# Interface mutations in a minibinder against lactoylglutathione lyase

The target is lactoylglutathione lyase.

Target sequence: MSETQGYVFNHTMLRIKDPEASNKFYQDVLGMSLVRKLDFEEWKFSLYFLAYLEEGEKVPSEEKANAAYTFGRQSVLELTHNWGTEKEDGAVYHDGNSDPRGFGHICVSVPDIKKACERFEKLGVEFQKKLGEGGMKNIAFIKDPDNYWIEIVQKDLM

Starting binder sequence: NRLLRRAFRLLREIERGSPDESDEEFVKRMMAARRLVRRAAERLPDSEESRRQLKKARRIQQDLMQNRGPVQLAAVSAEYERRQ

Folding the sequences together gives this model.
């Protein structure tokens, strides 16, 4: 039995400038569901936990069960909002894809990348790389409101 | 500003931490730092530099809370305030 049996890659955290814009993007454009929200009014920040839900998957409403669910499943996106950043001019956070380079992107796998990218274009989503461009013909990169890159793939074309 | 310099020094000390520091001790020091920042804000002129420094102090406080465990610390903080 592996010493890492039962380990789960639970989440990635992104700091966000404007929670209204980011939640709209991840929930409406990418179709994720909000599974947990925490407001720390005394310290003036909020945490949003988002995930793709499978058919029939239930998100517990009781606090202890919700926390166990949120931190027990795979593939959660955490958005951290330090209150007030939405009122600042320009970009607040470095996306990692210019000097000094660091974090690169997250990835969303979709069943039909051509259809997904057509939909993103209709919605006015900003692309870092459109489908069919450059050397990697079968992937695309879109940008969220903080200019974080999101790689879009279709698994059977990789 | 002297209050703000004291706040930053305390925040740096909290960041370095202590191996045996309890959540209550951490919260007490965080609340002390927050009080220093609030008092500094009352005395500082409304200038770009003042706004920048006050924002920096708030960001450090947010990071420290987020990195240590904000759910449990919020509960500890509320209990501590009730006793005061």
């Amino acid at each position: 039995m592996s010493e890492t049996q039962g380990y789960v890659f639970n989440h990635t955290m992104l700091r966000i400038k404007d929670p209204e814009a980011s939640n709209k993007f991840y929930q409406d454009v990418l179709g994720m569901s909000l599974v947990r929200k925490l407001d720390f009014e005394e310290w003036k920040f909020s945490l949003y936990f988002l995930a793709y839900l499978e058919e029939g998957e239930k998100v517990p409403s009781e606090e202890k069960a919700n926390a166990a669910y949120t931190f027990g499943r795979q593939s959660v996106l955490e958005l951290t909002h330090n209150w007030g950043t939405e009122k600042e001019d320009g970009a607040v956070y470095h996306d990692g894809n210019s000097d000094p380079r660091g974090f690169g992107h997250i990835c969303v796998s979709v069943p039909d990348i051509k259809k997904a990218c057509e939909r993103f274009e209709k919605l006015g989503v900003e692309f870092q790389k459109k489908l069919g461009e450059g050397g990697m013909k079968n992937i695309a990169f879109i940008k969220d409101p903080d200019n974080y890159w999101i790689e879009i793939v279709q698994k059977d074309l990789m | 500003n002297r209050l703000l310099r004291r706040a930053f020094r305390l925040l740096r000390e909290i960041e370095r931490g202590s191996p045996d520091e309890s959540d209550e001790e951490f919260v007490k020091r965080m609340m002390a730092a927050r009080r220093l920042v609030r008092r500094a804000a009352e005395r500082l002129p409304d200038s770009e530099e003042s706004r920048r420094q006050l924002k920096k102090a708030r960001r450090i406080q947010q990071d420290l809370m987020q990195n240590r465990g904000p759910v449990q610390l919020a509960a500890v903080s509320a209990e501590y305030e009730r006793r005061q």

All structures and changes in binding described here are computed predictions, not measurements.

## 1. K55A

The predicted effect of K55A is weaker binding than in the starting design, which serves as the reference. On binder helix 3, K55 lies against target E88 and forms a salt bridge with it. Alanine has neither the reach nor the charge and keeps no stable contact, so the missing ion pair probably accounts for the decline.

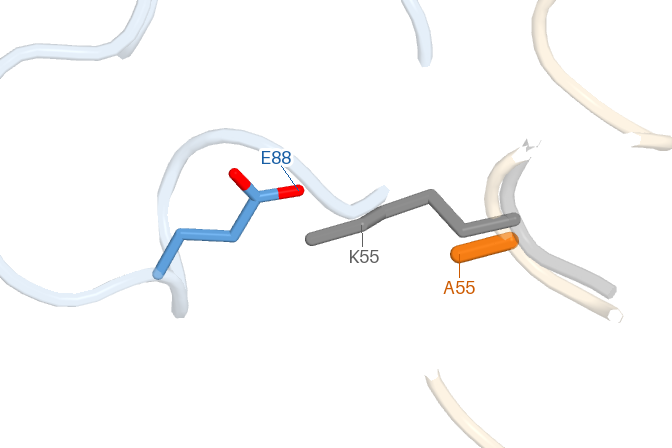
Binder mutation K55A, with the old side chain in gray, the new one in orange and target E88 in blue. These views use one predicted model apiece and draw its polar contacts as dashes; only those that persist from model to model count as bonds in the text.

## 2. M30W

M30W gives a worse predicted binder. Both side chains meet target W43 from helix 2, but with tryptophan, binder R34 loses its close packing with target E42 and W43, and binder Q61 separates from W43. The bulky ring appears to preserve its own contact at its neighbours' expense.

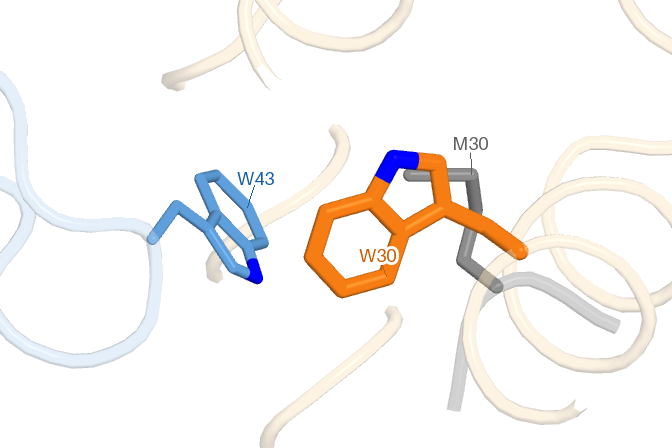
Binder mutation M30W beside target W43.

## 3. P70M

Compared with the reference, the P70M variant is predicted to bind worse. P70, on binder helix 4, rests against the target's aromatic F40 and F45, whereas methionine finds no lasting contact. A compact, rigid ring seems to suit this patch better than a long, flexible chain, although both are nonpolar.

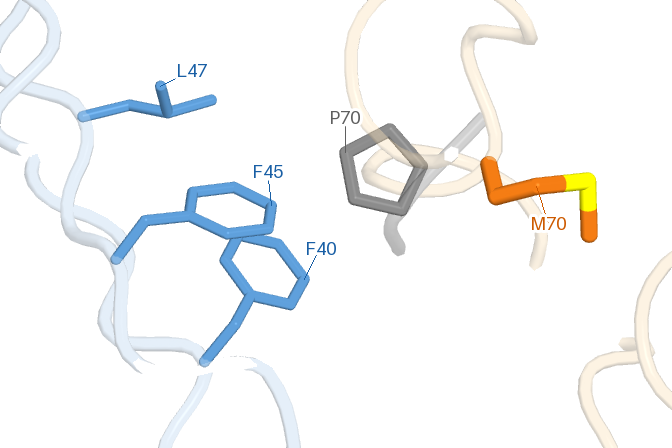
Binder mutation P70M with target F40, F45 and L47.

## 4. R59K

In the model, binding declines after R59K. R59 on helix 3 only grazes target E88, and lysine makes no steady contact, while binder M31 gains one with target W43. Arginine's longer reach may matter, but these small differences do not clearly explain the result.

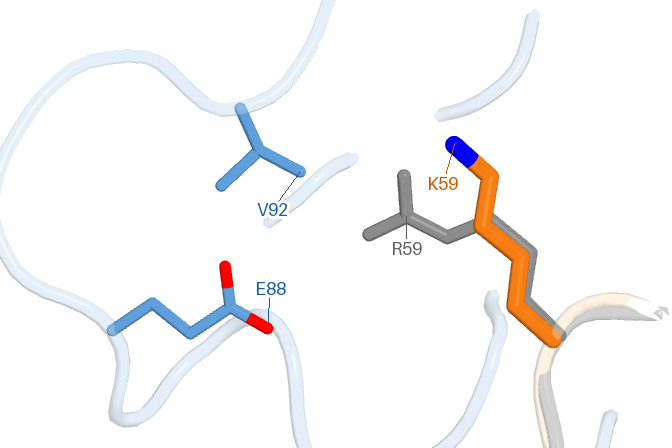
Binder mutation R59K with target E88 and V92.

## 5. M30L, R34Y and R58P

Following M30L, R34Y and R58P, the binder is expected to bind far more weakly. L30 still meets target W43. On helix 2, R34 has a salt bridge and a backbone hydrogen bond with target E42 and lies against E42 and W43; tyrosine keeps none of this. Proline gives up R58's marginal contact with target K44 and W83 and may distort helix 3. Target W43 also loses binder Q61 and gains M31. No single mutation can be assigned the loss.

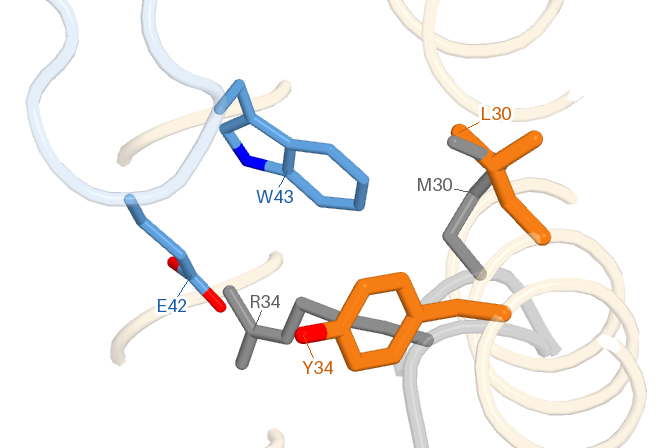
Binder mutations R34Y and M30L with target E42 and W43.

## 6. P70G

P70G is predicted to weaken binding. Proline's contacts with target F40 and F45 shrink to a glancing touch on F40, although binder M31 gains contact with target W43. Glycine offers no side chain and may loosen helix 4. Together with P70M, this suggests that the site needs a small, well-fitted nonpolar group.

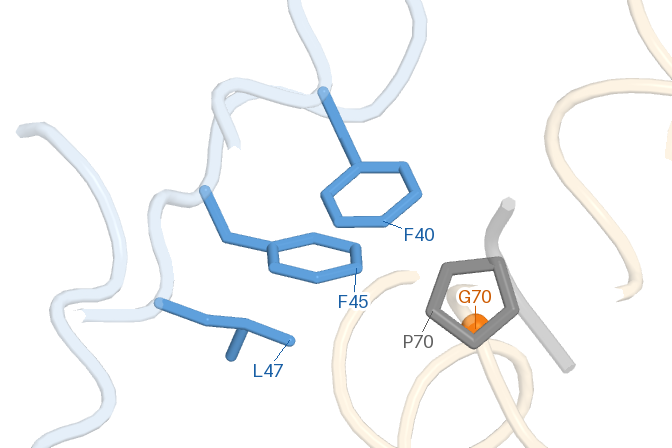
Binder mutation P70G with target F40, F45 and L47.

## 7. Q62L

Set against the reference, the Q62L variant has worse computed binding. Q62 on helix 3 contacts target F45 and N82 and hydrogen-bonds to the backbone of target K44. Leucine keeps the packing but cannot make that bond, and binder M65 loses target F45. Binder R58 gains hydrogen bonds to the target backbone at W43 and K44, and binder M31 meets W43, but these apparently do not compensate.

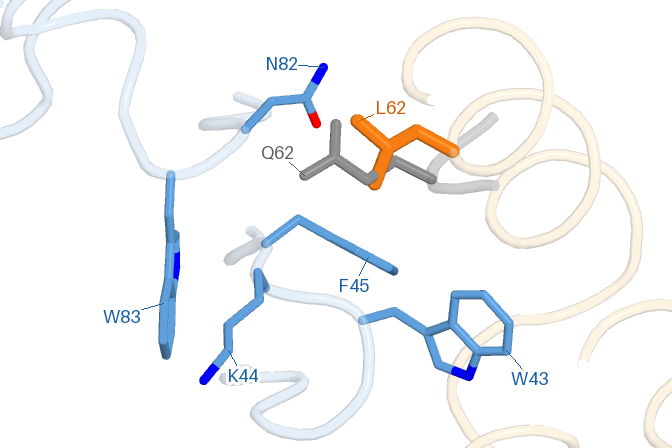
Binder mutation Q62L with target W43, K44, F45, N82 and W83.

## 8. E81F

Modelled binding falls after E81F. On helix 4, E81 sits close to the like charge of target E42. Phenylalanine removes that repulsion and rests against E42, while binder R34 loses its packing there and binder M31 gains target W43. An aromatic ring may be a poor partner for a carboxylate, especially if it also disturbs R34.

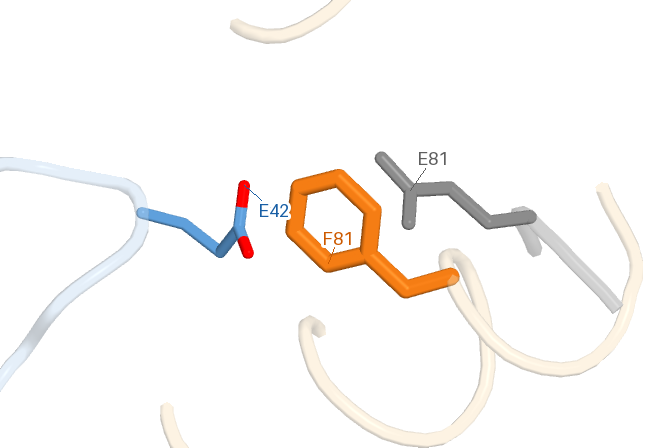
Binder mutation E81F beside target E42.

## 9. R34M, Q62K and S77Y

With R34M, Q62K and S77Y, predicted binding is far weaker. The binder cannot be placed reliably on the target, so its new contacts are unknown. Methionine removes the charge that pairs with target E42, lysine replaces the amide bonded to the target's K44 backbone, and tyrosine adds bulk where S77, on helix 4, just reaches E42. Any of these could contribute.

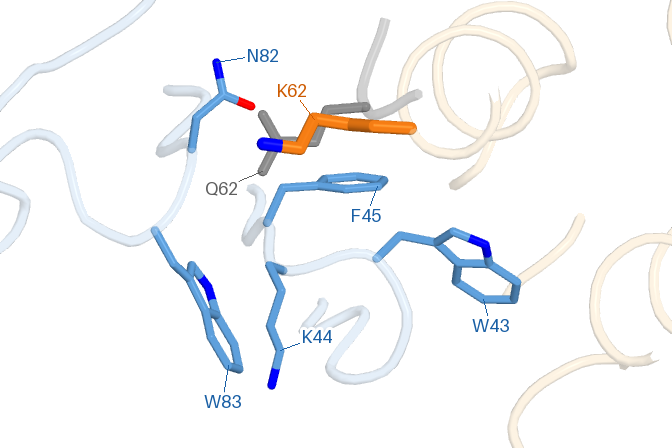
Binder mutation Q62K with target W43, K44, F45, N82 and W83.

## 10. Q61Y, Q62Y and V71Q

Following Q61Y, Q62Y and V71Q, the binder is predicted to hold the target far more weakly. In the reference, Q61 meets target W43, Q62 bonds to the target's K44 backbone, and V71 contacts target F40. The variant yields no trustworthy bound structure. Crowding by adjacent tyrosines on helix 3 and a polar group facing F40 are plausible causes, but they cannot be separated.

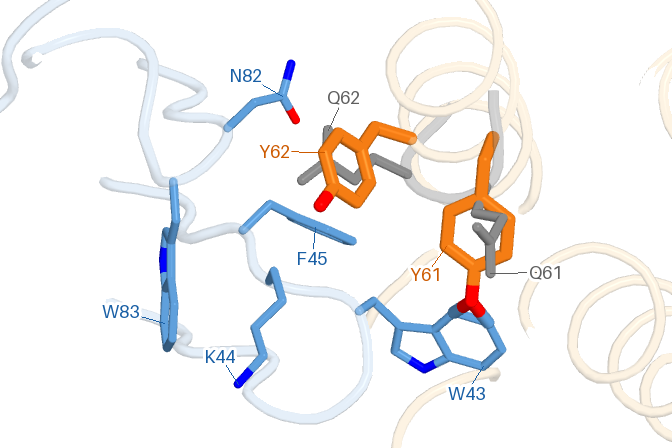
Binder mutations Q62Y and Q61Y with target W43, K44, F45, N82 and W83.

## 11. R34K, R58L and Q61S

The predicted effect of R34K, R58L and Q61S is stronger binding, and this variant becomes the reference. K34 preserves the salt bridge and backbone hydrogen bond with target E42, along with contact to target W43. L58 stays peripheral, brushing target W43 and K44, and S61 meets W43 as glutamine does. Binder M31 gains W43, and binder R59 hydrogen-bonds to the backbone of target W83. Smaller side chains may let the helices settle around the target loop, though no mutation can be credited alone.

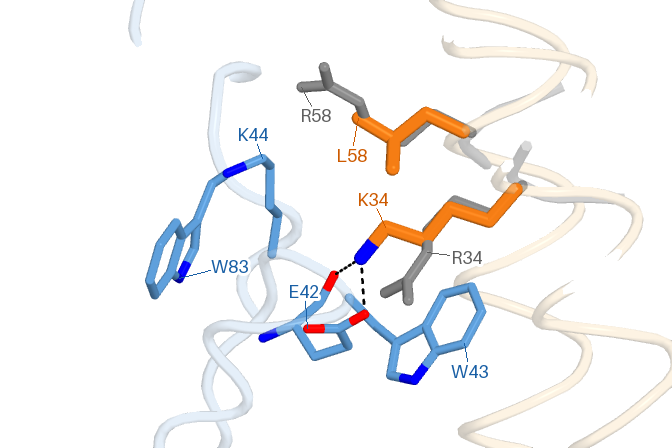
Binder mutations R34K and R58L with target E42, W43, K44 and W83.

## 12. Q66N

Q66N yields a poorer binder in the prediction. Q66 on helix 3 lies against target F45 and hydrogen-bonds to target N82. Asparagine retains only the F45 contact, and binder Q62 loses a hydrogen bond to the backbone of target W43. The same amide on a chain one carbon shorter probably cannot reach N82.

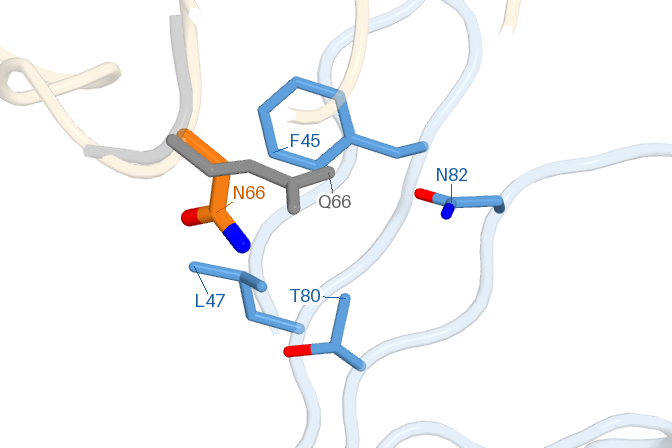
Binder mutation Q66N with target F45, L47, T80 and N82.

## 13. A74Y

The A74Y variant is computed to bind worse than the reference. A74 on helix 4 touches target F40, and tyrosine extends to L38 as well. Binder K34, P70 and V71 gain contacts with target E42, L47 and L38, respectively, while binder R59 loses target N82. The broader contact does not explain the decline, though the large ring may shift the binder's seating.

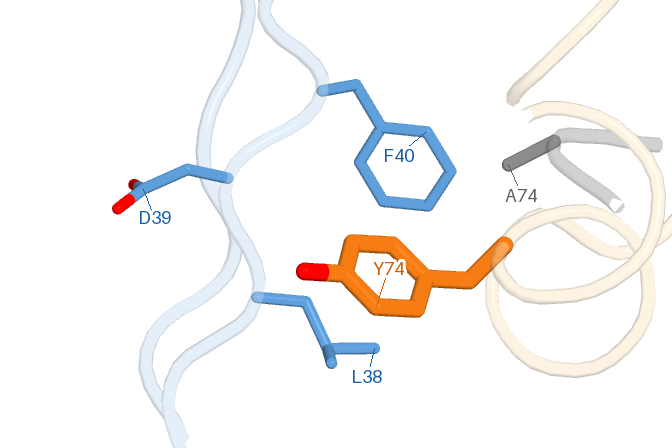
Binder mutation A74Y with target L38, D39 and F40.

## 14. M31F

According to the model, binding rises after M31F, and the mutation is carried forward. In the reference, M31 on helix 2 lies against target E42 and W43, and phenylalanine keeps the same partners. The gain may come from a better fit, with a rigid aromatic ring replacing a flexible chain beside the tryptophan.

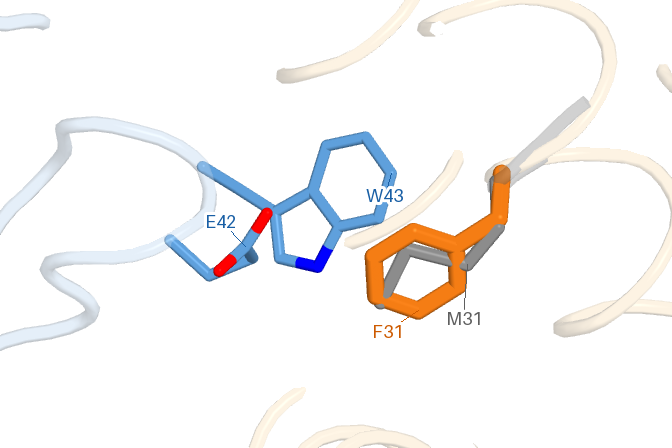
Binder mutation M31F with target E42 and W43.

## 15. M65L

Following M65L, the binder is expected to bind more weakly. From helix 3, both methionine and leucine contact target W43 and F45, so the contacts alone offer no explanation. Unbranched methionine may adapt to these aromatic rings better than branched leucine.

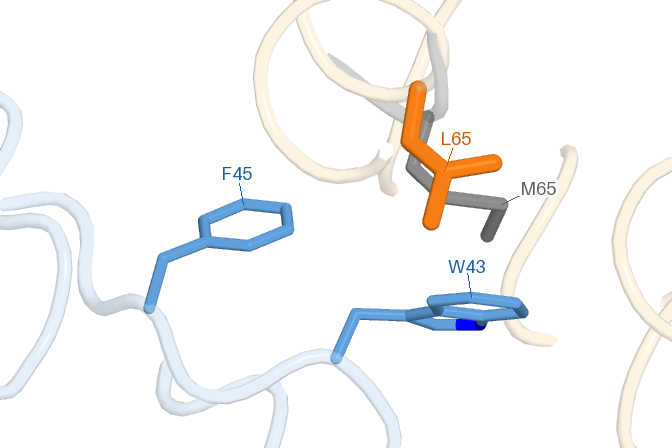
Binder mutation M65L with target W43 and F45.

## 16. M30Q, P70A and V71H

Together, M30Q, P70A and V71H are expected to weaken binding. Q30 still meets target W43, and A70 keeps target F40 and F45. Binder H71 contacts the target's F71 in place of F40, and binder S77 gains a hydrogen bond to target W43. Poorer nonpolar coverage of W43 and F40 could be responsible, but the individual effects are unresolved.

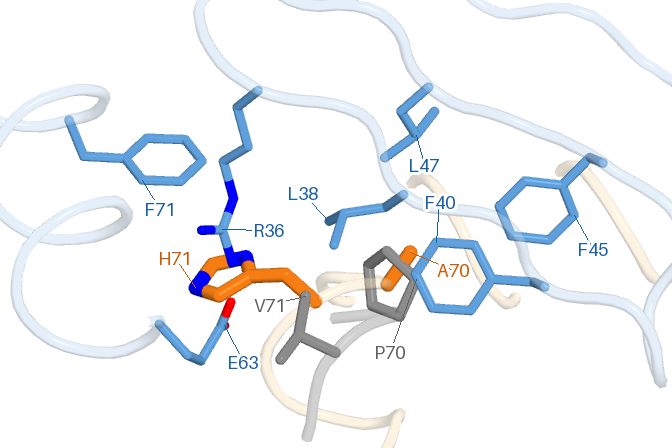
Binder mutations V71H and P70A with target residues including L38, F40, F45 and F71.

## 17. E81K

E81K gives a better predicted binder and joins the reference. Lysine lies along target E42 and forms a salt bridge where glutamate presents a like charge. Binder K55 gains packing with target E88, and binder S77 hydrogen-bonds to target W43, while binder S61 leaves W43. Since E81F lowers predicted binding in the starting design, the benefit probably depends on adding attraction as well as removing repulsion.

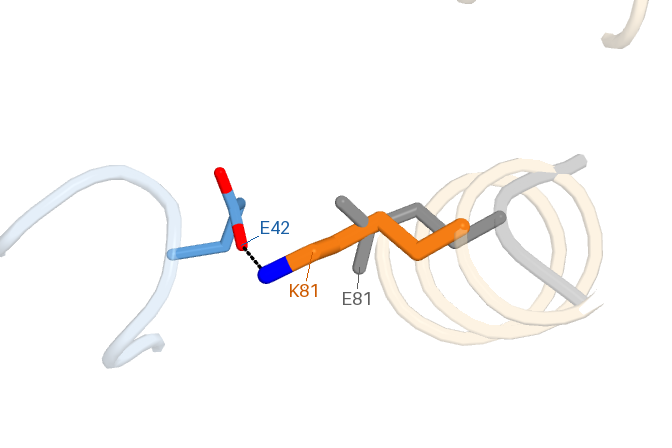
Binder mutation E81K beside target E42.

## 18. M30Q

Compared with the reference, the M30Q variant is predicted to bind far worse. Glutamine still contacts target W43, so no lost partner explains the size of the drop. A polar amide is probably a poor substitute for methionine against the indole ring. Because M30W also lowers predicted binding, shape seems to matter here alongside nonpolar character.

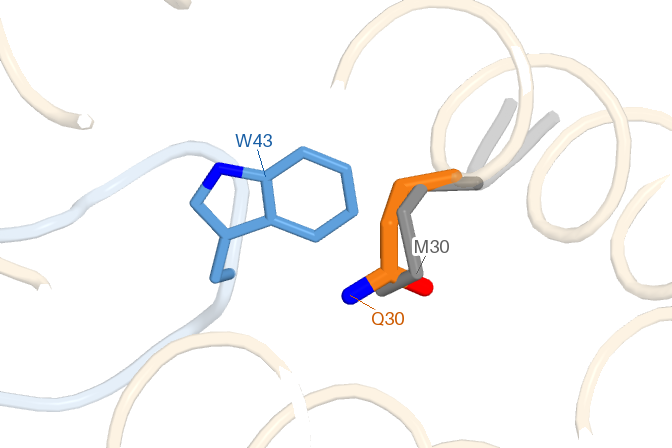
Binder mutation M30Q beside target W43.

## Final design and target preferences

The best design is variant 17, which carries M31F, R34K, R58L, Q61S and E81K. It is predicted to bind far better than the starting design, and its interface is modelled with confidence.

Final binder sequence: NRLLRRAFRLLREIERGSPDESDEEFVKRMFAAKRLVRRAAERLPDSEESRRQLKKALRISQDLMQNRGPVQLAAVSAEYKRRQ

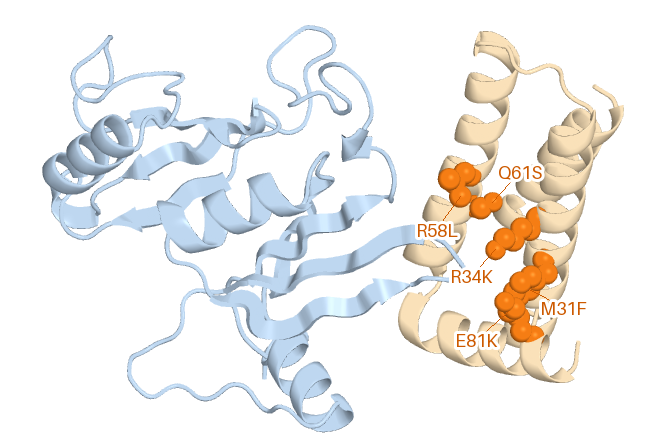
The final complex, with the target in pale blue, the binder in pale orange and side chains that differ from the start as orange spheres.

The predictions favor closely fitted nonpolar side chains over the target's F40, W43 and F45. On the binder, that means methionine at 30 and phenylalanine at 31 against W43, methionine at 65 across W43 and F45, and compact P70 and A74 against F40. Binder V71 also covers F40, but is changed only in combination with other mutations.

Around this patch, the predictions favor complementary charges and amides of the proper length. Binder K34 and K81 pair with target E42, and binder K55 and R59 with target E88. Binder Q62 and Q66 hydrogen-bond to the target's K44 backbone and N82, respectively. The salt bridge from binder D63 to target R15 is present in both the starting and final designs, but its contribution is untested.

The predictions argue against removing the positive charges facing target E42 and E88, replacing either of these glutamines, or placing large aromatic rings at binder positions 30, 74 and 81. Even conservative exchanges at 59, 65 and 66 lower predicted binding, and a wider contact area does not by itself raise it.